Target, the molybdopterin synthase sulfur carrier subunit from Bacillales: MIKVLFFAGMQEAAGTSEMTWDRETVTVEEVRKHVQEVYPQLVQAGVVPVAVNEEFAGEEDPVQAGDTVAFIPPVSGG

Starting binder, a nanobody numbered sequentially along its chain: QVQLQESGGGLVQAGGSLRLSCAASGRTDSILSMGWFRQAPGKEREFVAAVSWSTGRTYNADSVKGRFTISRDNAKNTVSLQMNSLKPEDTAVYYCAALVRDEELGIRVAYWGQGTQVTVSS

The site on the target combines a nonpolar surface, including F7, P49, F56, I72 and V75, with the acidic loop residues E54 and E55. The binder meets it with its framework and its binding loops, CDR1, CDR2 and CDR3. Every structure and every effect on binding described here is computed rather than measured. Each trial mutates the working design, the best binder so far.

## Trial 1: V109I

Does V109I leave predicted binding better or worse? Worse. This CDR3 residue rests against target V75 as either valine or isoleucine, so the contacts do not explain the loss.

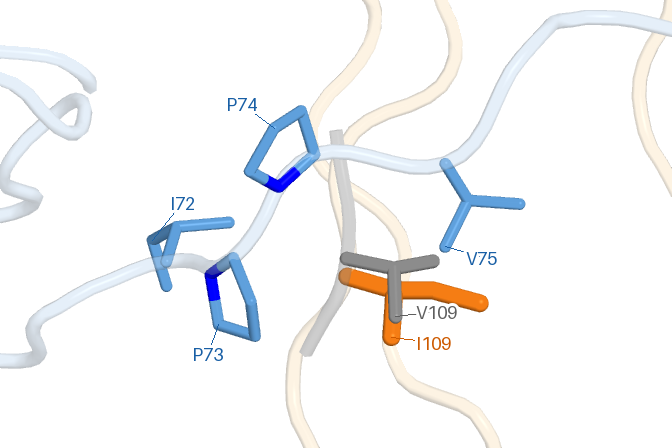
V109I beside target I72, P73, P74 and V75, with the old side chain gray, the new one orange and target residues blue. These views use one predicted model apiece and draw its polar contacts as dashes; the text follows the consensus of the predictions, so the two can differ.

## Trial 2: G35D

Does modelled binding rise after G35D? No, it falls sharply, and the variant has no reliable placement on the target. In CDR1, G35 only grazes target F56. There is probably little room for a side chain beside that ring, especially a charged one.

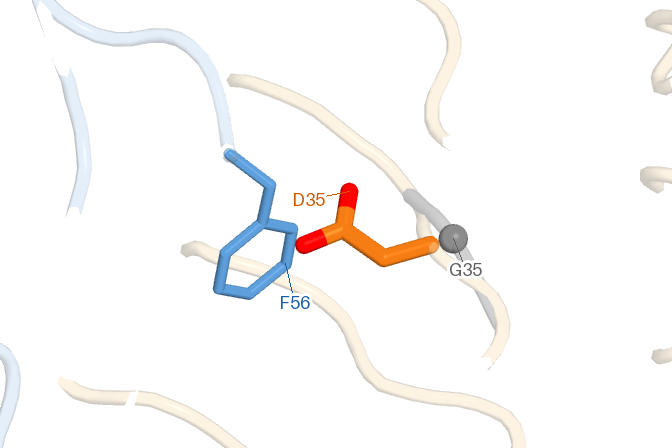
G35D near target F56, with the variant laid onto the earlier design's pose.

## Trial 3: S33N

Is S33N a predicted downgrade? Yes, a large one, and the binder's position becomes uncertain. S33 in CDR1 sits against target E55 and hydrogen-bonds to the backbone of F56. Asparagine is also polar, but may be too large for this close fit.

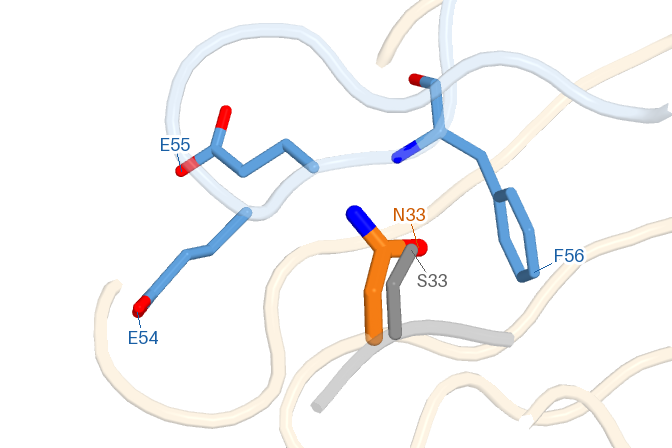
S33N with target E54, E55 and F56.

## Trial 4: L32R

Is the computed effect of L32R on affinity enhancing, neutral or detrimental? Detrimental. In CDR1, leucine's packing on target E54 gives way to a salt bridge. Other contacts form too, but binder R108 leaves target F7, and binder A110 loses its backbone hydrogen bond to target P73. These losses may outweigh the gains.

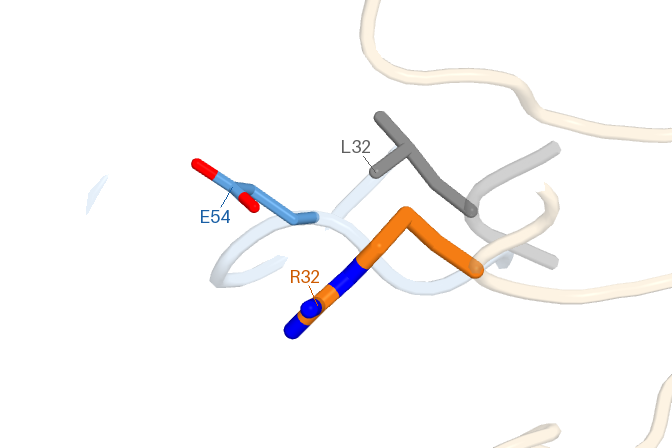
L32R next to target E54.

## Trial 5: R108L

With R108L, is the binder expected to hold the target better or worse? Better. In CDR3, arginine touches target F7 and forms a salt bridge with E54. Leucine packs against both and adds target I72, while binder R101 takes over the salt bridge and framework E44 meets target V47. Binder A110 loses its backbone hydrogen bonds and Y111 leaves target V75, but the nonpolar fit apparently matters more. R108L joins the working design.

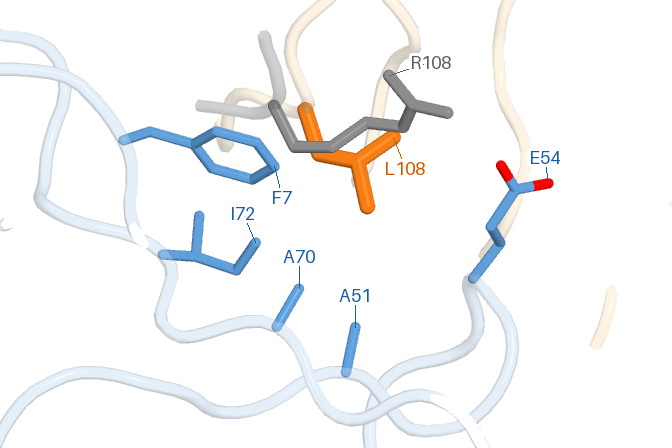
R108L among target F7, A51, E54, A70 and I72.

## Trial 6: S33E+W53M+I107G

Does S33E+W53M+I107G raise predicted binding? No, it lowers it. E33 keeps the bond to the target's F56 backbone but brings negative charge close to E55. Binder R57 gains a salt bridge to E55, while binder S52 loses its hydrogen bond there. In CDR3, G107 gives up most of the contact with target F7. Position 53 in CDR2 has no lasting contact either way. Repulsion and lost packing are both plausible causes, and this trial cannot separate them.

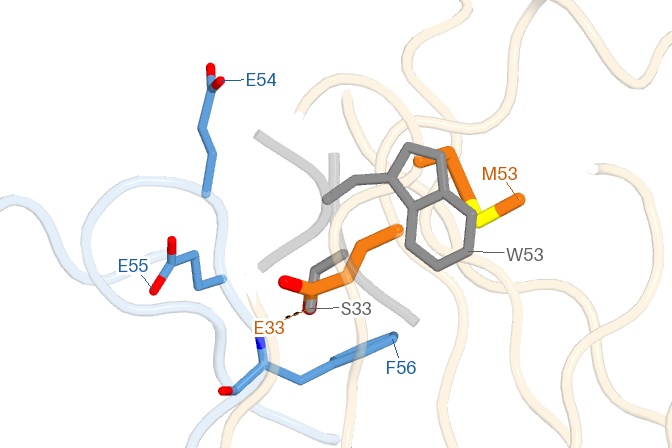
S33E and W53M with target E54, E55 and F56.

## Trial 7: I107M

Should I107M count as a downgrade in the model? No, an upgrade, and it is carried forward. Both side chains lie against target F7, so the contacts show no clear cause. Flexible, unbranched methionine may settle more closely onto the aromatic ring.

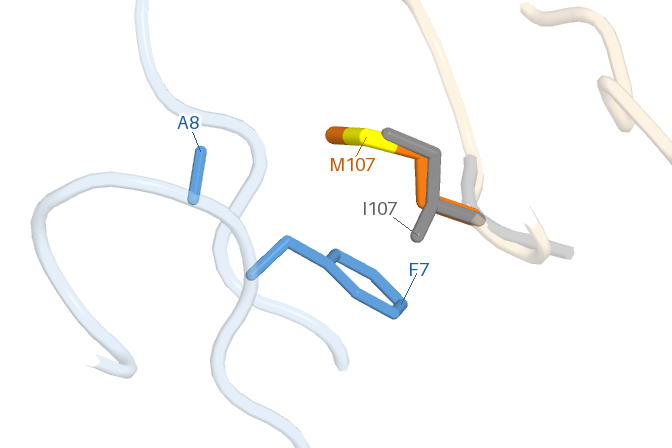
I107M beside target F7 and A8.

## Trial 8: S52Y

Does S52Y enhance predicted affinity, leave it alone or harm it? It harms it greatly. S52 in CDR2 hydrogen-bonds to target E55. Tyrosine still touches E55 but loses that bond, and binder Y59 loses its own. The bulky ring probably disrupts the polar arrangement around the glutamate.

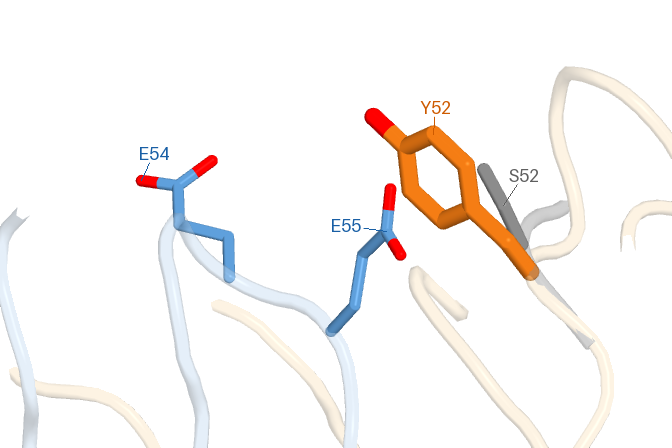
S52Y with target E54 and E55.

## Trial 9: A110V

Is modelled binding better or worse with A110V? Worse. In CDR3, alanine touches target F56, and valine also reaches P49 and I72. However, binder S33 loses its bond to the F56 backbone and binder L99 loses I72. The added bulk seems to displace useful neighbors.

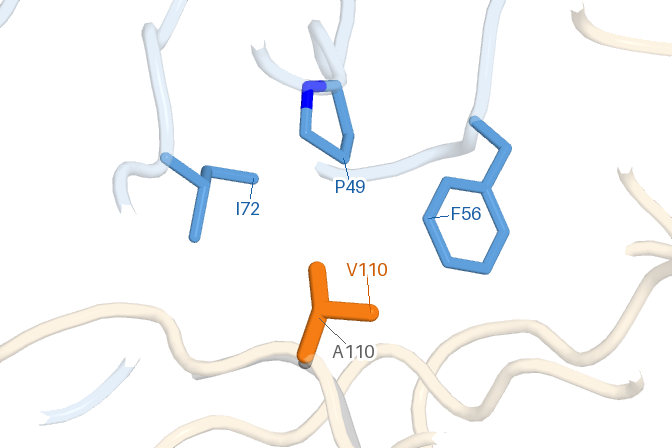
A110V against target P49, F56 and I72.

## Trial 10: L99V

Is binding expected to rise after L99V? No, it drops steeply. From CDR3, L99 spans target E54, E55, F56 and I72. The shorter valine keeps only F56 and I72, and binder A110 comes off F56. Leucine's length and shape appear to matter here.

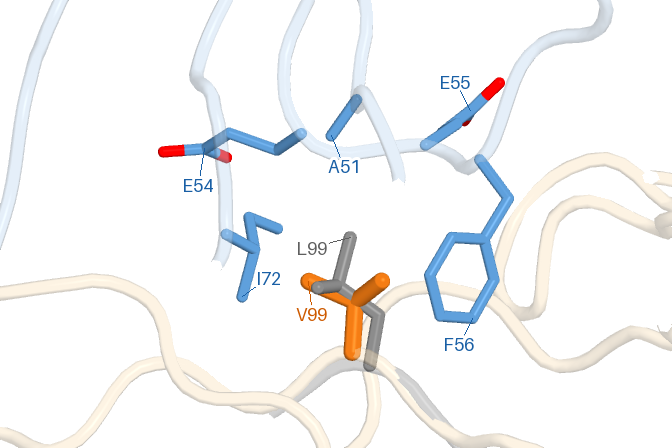
L99V among target A51, E54, E55, F56 and I72.

## Trial 11: W53M+Y59K+G106D

Would W53M+Y59K+G106D be a step down in predicted binding? No, a step up, and all three mutations enter the working design. In CDR2, Y59 hydrogen-bonds to target E55, whereas K59 only brushes V52, E55, F56, A57 and D61. Position 53 still has no steady partner, and position 106 in CDR3 stays at the fringe of target F7. Lysine may suit the acidic surroundings, but the contacts single out no mutation as the cause.

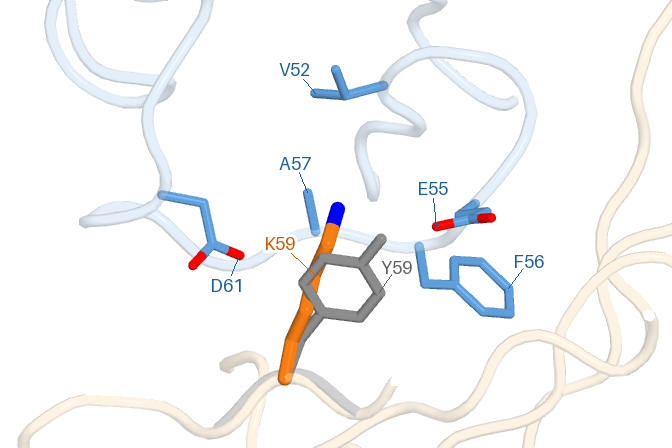
Y59K near target V52, E55, F56, A57 and D61.

## Trial 12: L99Y

Is L99Y computed to be helpful, neutral or harmful? Very harmful. Tyrosine gains target A51 but loses E55, while binder L108 is parted from target I72 and binder A110 from F56. Taken with L99V, this suggests a space that fits leucine closely.

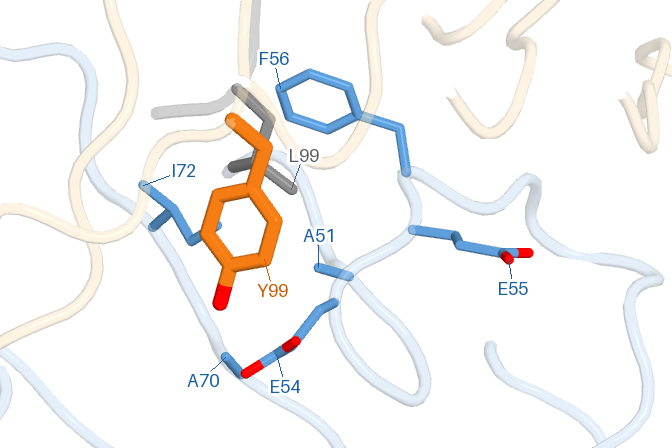
L99Y among target A51, E54, E55, F56, A70 and I72.

## Trial 13: L32V

Does L32V make predicted binding better or worse? Neither, it looks about equal. Valine leans on target E54 as leucine does, so the extra length seems dispensable. The working design keeps L32.

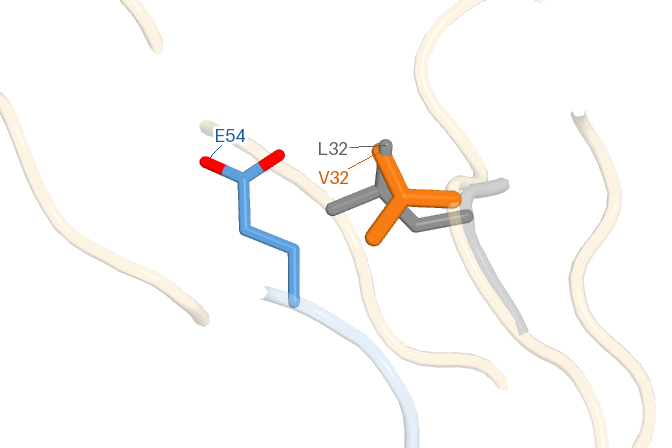
L32V next to target E54.

## Trial 14: V109L

Does computed binding rise with V109L? No, it stays flat, and V109 remains. Leucine preserves the contact with target V75, and binder L99 picks up target A51. The contacts do not reveal why leucine is tolerated when isoleucine, in an earlier design, is not.

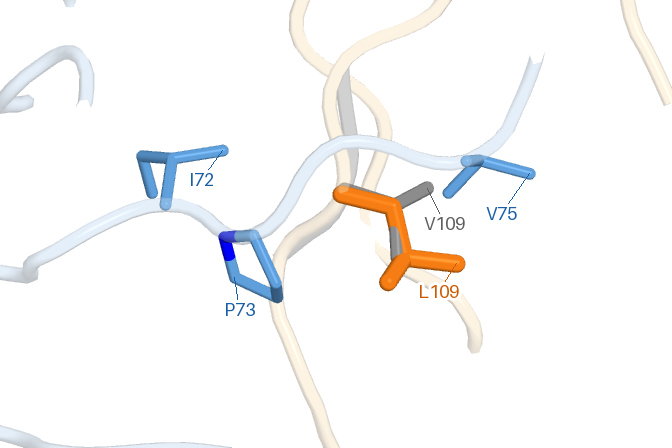
V109L beside target I72, P73 and V75.

## Trial 15: L32K

Is L32K an expected downgrade? No, essentially a sideways move, and it is not kept. Like leucine, lysine packs on target E54, and it forms no salt bridge. Neither positive residue tried here profits from the nearby acid.

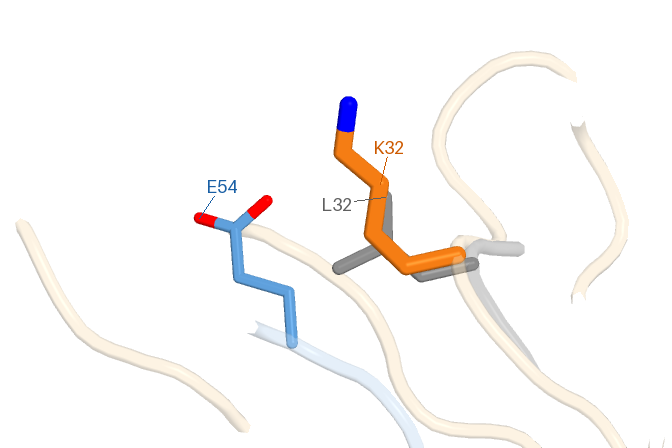
L32K next to target E54.

## Trial 16: S33R

Is the predicted effect of S33R enhancing, neutral or detrimental? Strongly detrimental. Arginine touches target E55 and F56 but loses serine's bond to the F56 backbone. Binder S52 comes away from E55 and binder L32 from E54. Binder K59 gains a bond to the F56 backbone and a salt bridge with target D61, evidently too little to compensate. Every replacement tried at 33 is larger than serine, which points to limited room.

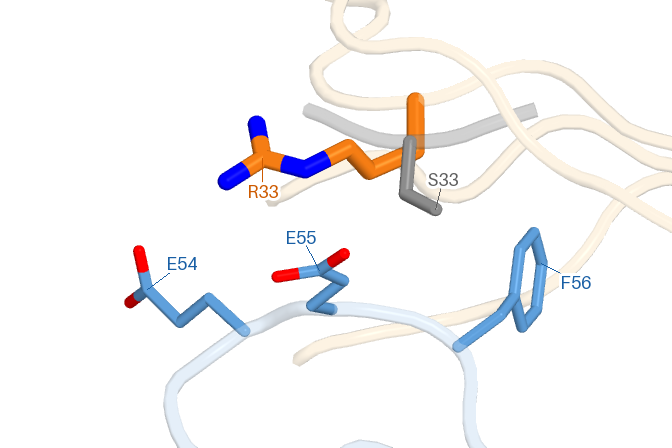
S33R with target E54, E55 and F56.

## Trial 17: D106G

Does the modelled binder fare better or worse with D106G? About the same, so D106 stays. Either residue scarcely reaches target F7. Since this reverses one mutation from trial 11, that gain probably comes from W53M, Y59K or both.

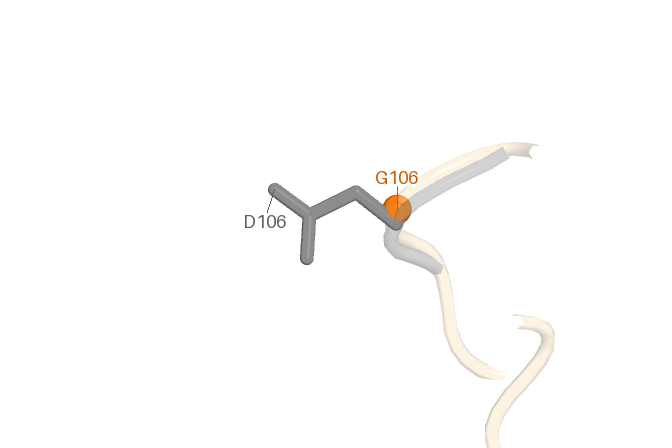
D106G, with no target residue close enough to be drawn.

## Trial 18: A98V

Does A98V lift predicted binding? No, it holds level, and A98 is retained. This CDR3 position only skims target F56 with either side chain. Binder K59 gains contact with target A57, to no evident benefit.

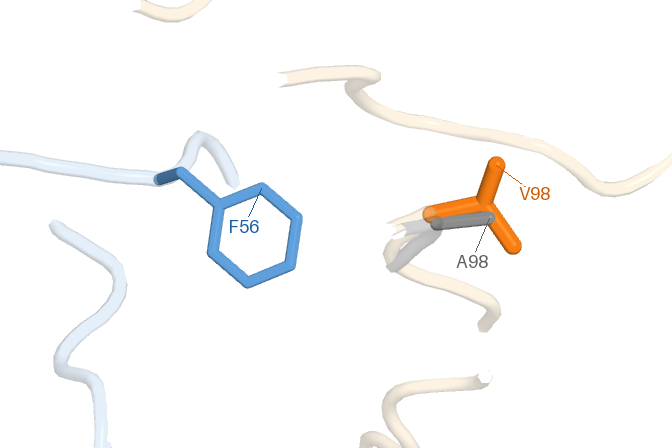
A98V near target F56.

## What this target wants

The best design overall carries W53M+Y59K+G106D+I107M+R108L. It is predicted to bind far better than the start, with a confidently modelled interface.

Final binder: QVQLQESGGGLVQAGGSLRLSCAASGRTDSILSMGWFRQAPGKEREFVAAVSMSTGRTKNADSVKGRFTISRDNAKNTVSLQMNSLKPEDTAVYYCAALVRDEELDMLVAYWGQGTQVTVSS

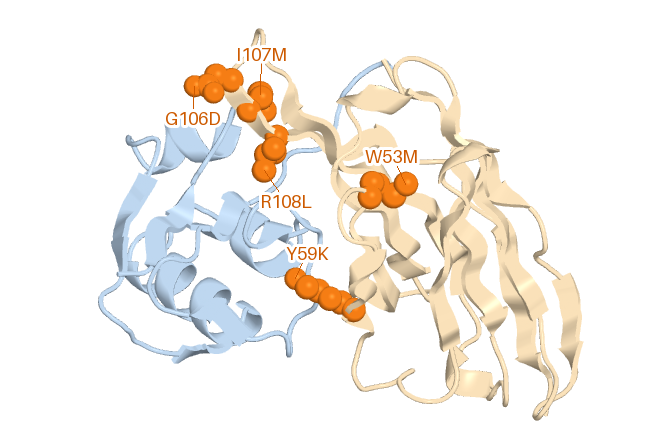
The final complex, with the target pale blue, the binder pale orange and side chains that differ from the start as orange spheres.

The predictions favor a snug nonpolar fit around target F56, provided by binder F37, F47, A50, A97, L99 and A110. They prefer leucine at 99, alanine at 110 and glycine at 35. Target F7 and I72 suit hydrophobic partners, with methionine at binder position 107 and leucine at 108, while binder V109 covers target V75.

Along the acidic loop, they favor small hydrogen-bonding side chains: binder S33 for the target's F56 backbone and binder S52 for E55. Binder R57 and R101 supply salt bridges to target E55 and E54. M53 and K59 are supported only in combination, and positions 32, 98 and 106 allow some variation.

The predictions argue against enlarging binder residues 33, 35, 52 or 110, resizing L99, or adding a contact, even a salt bridge, at the cost of those around it.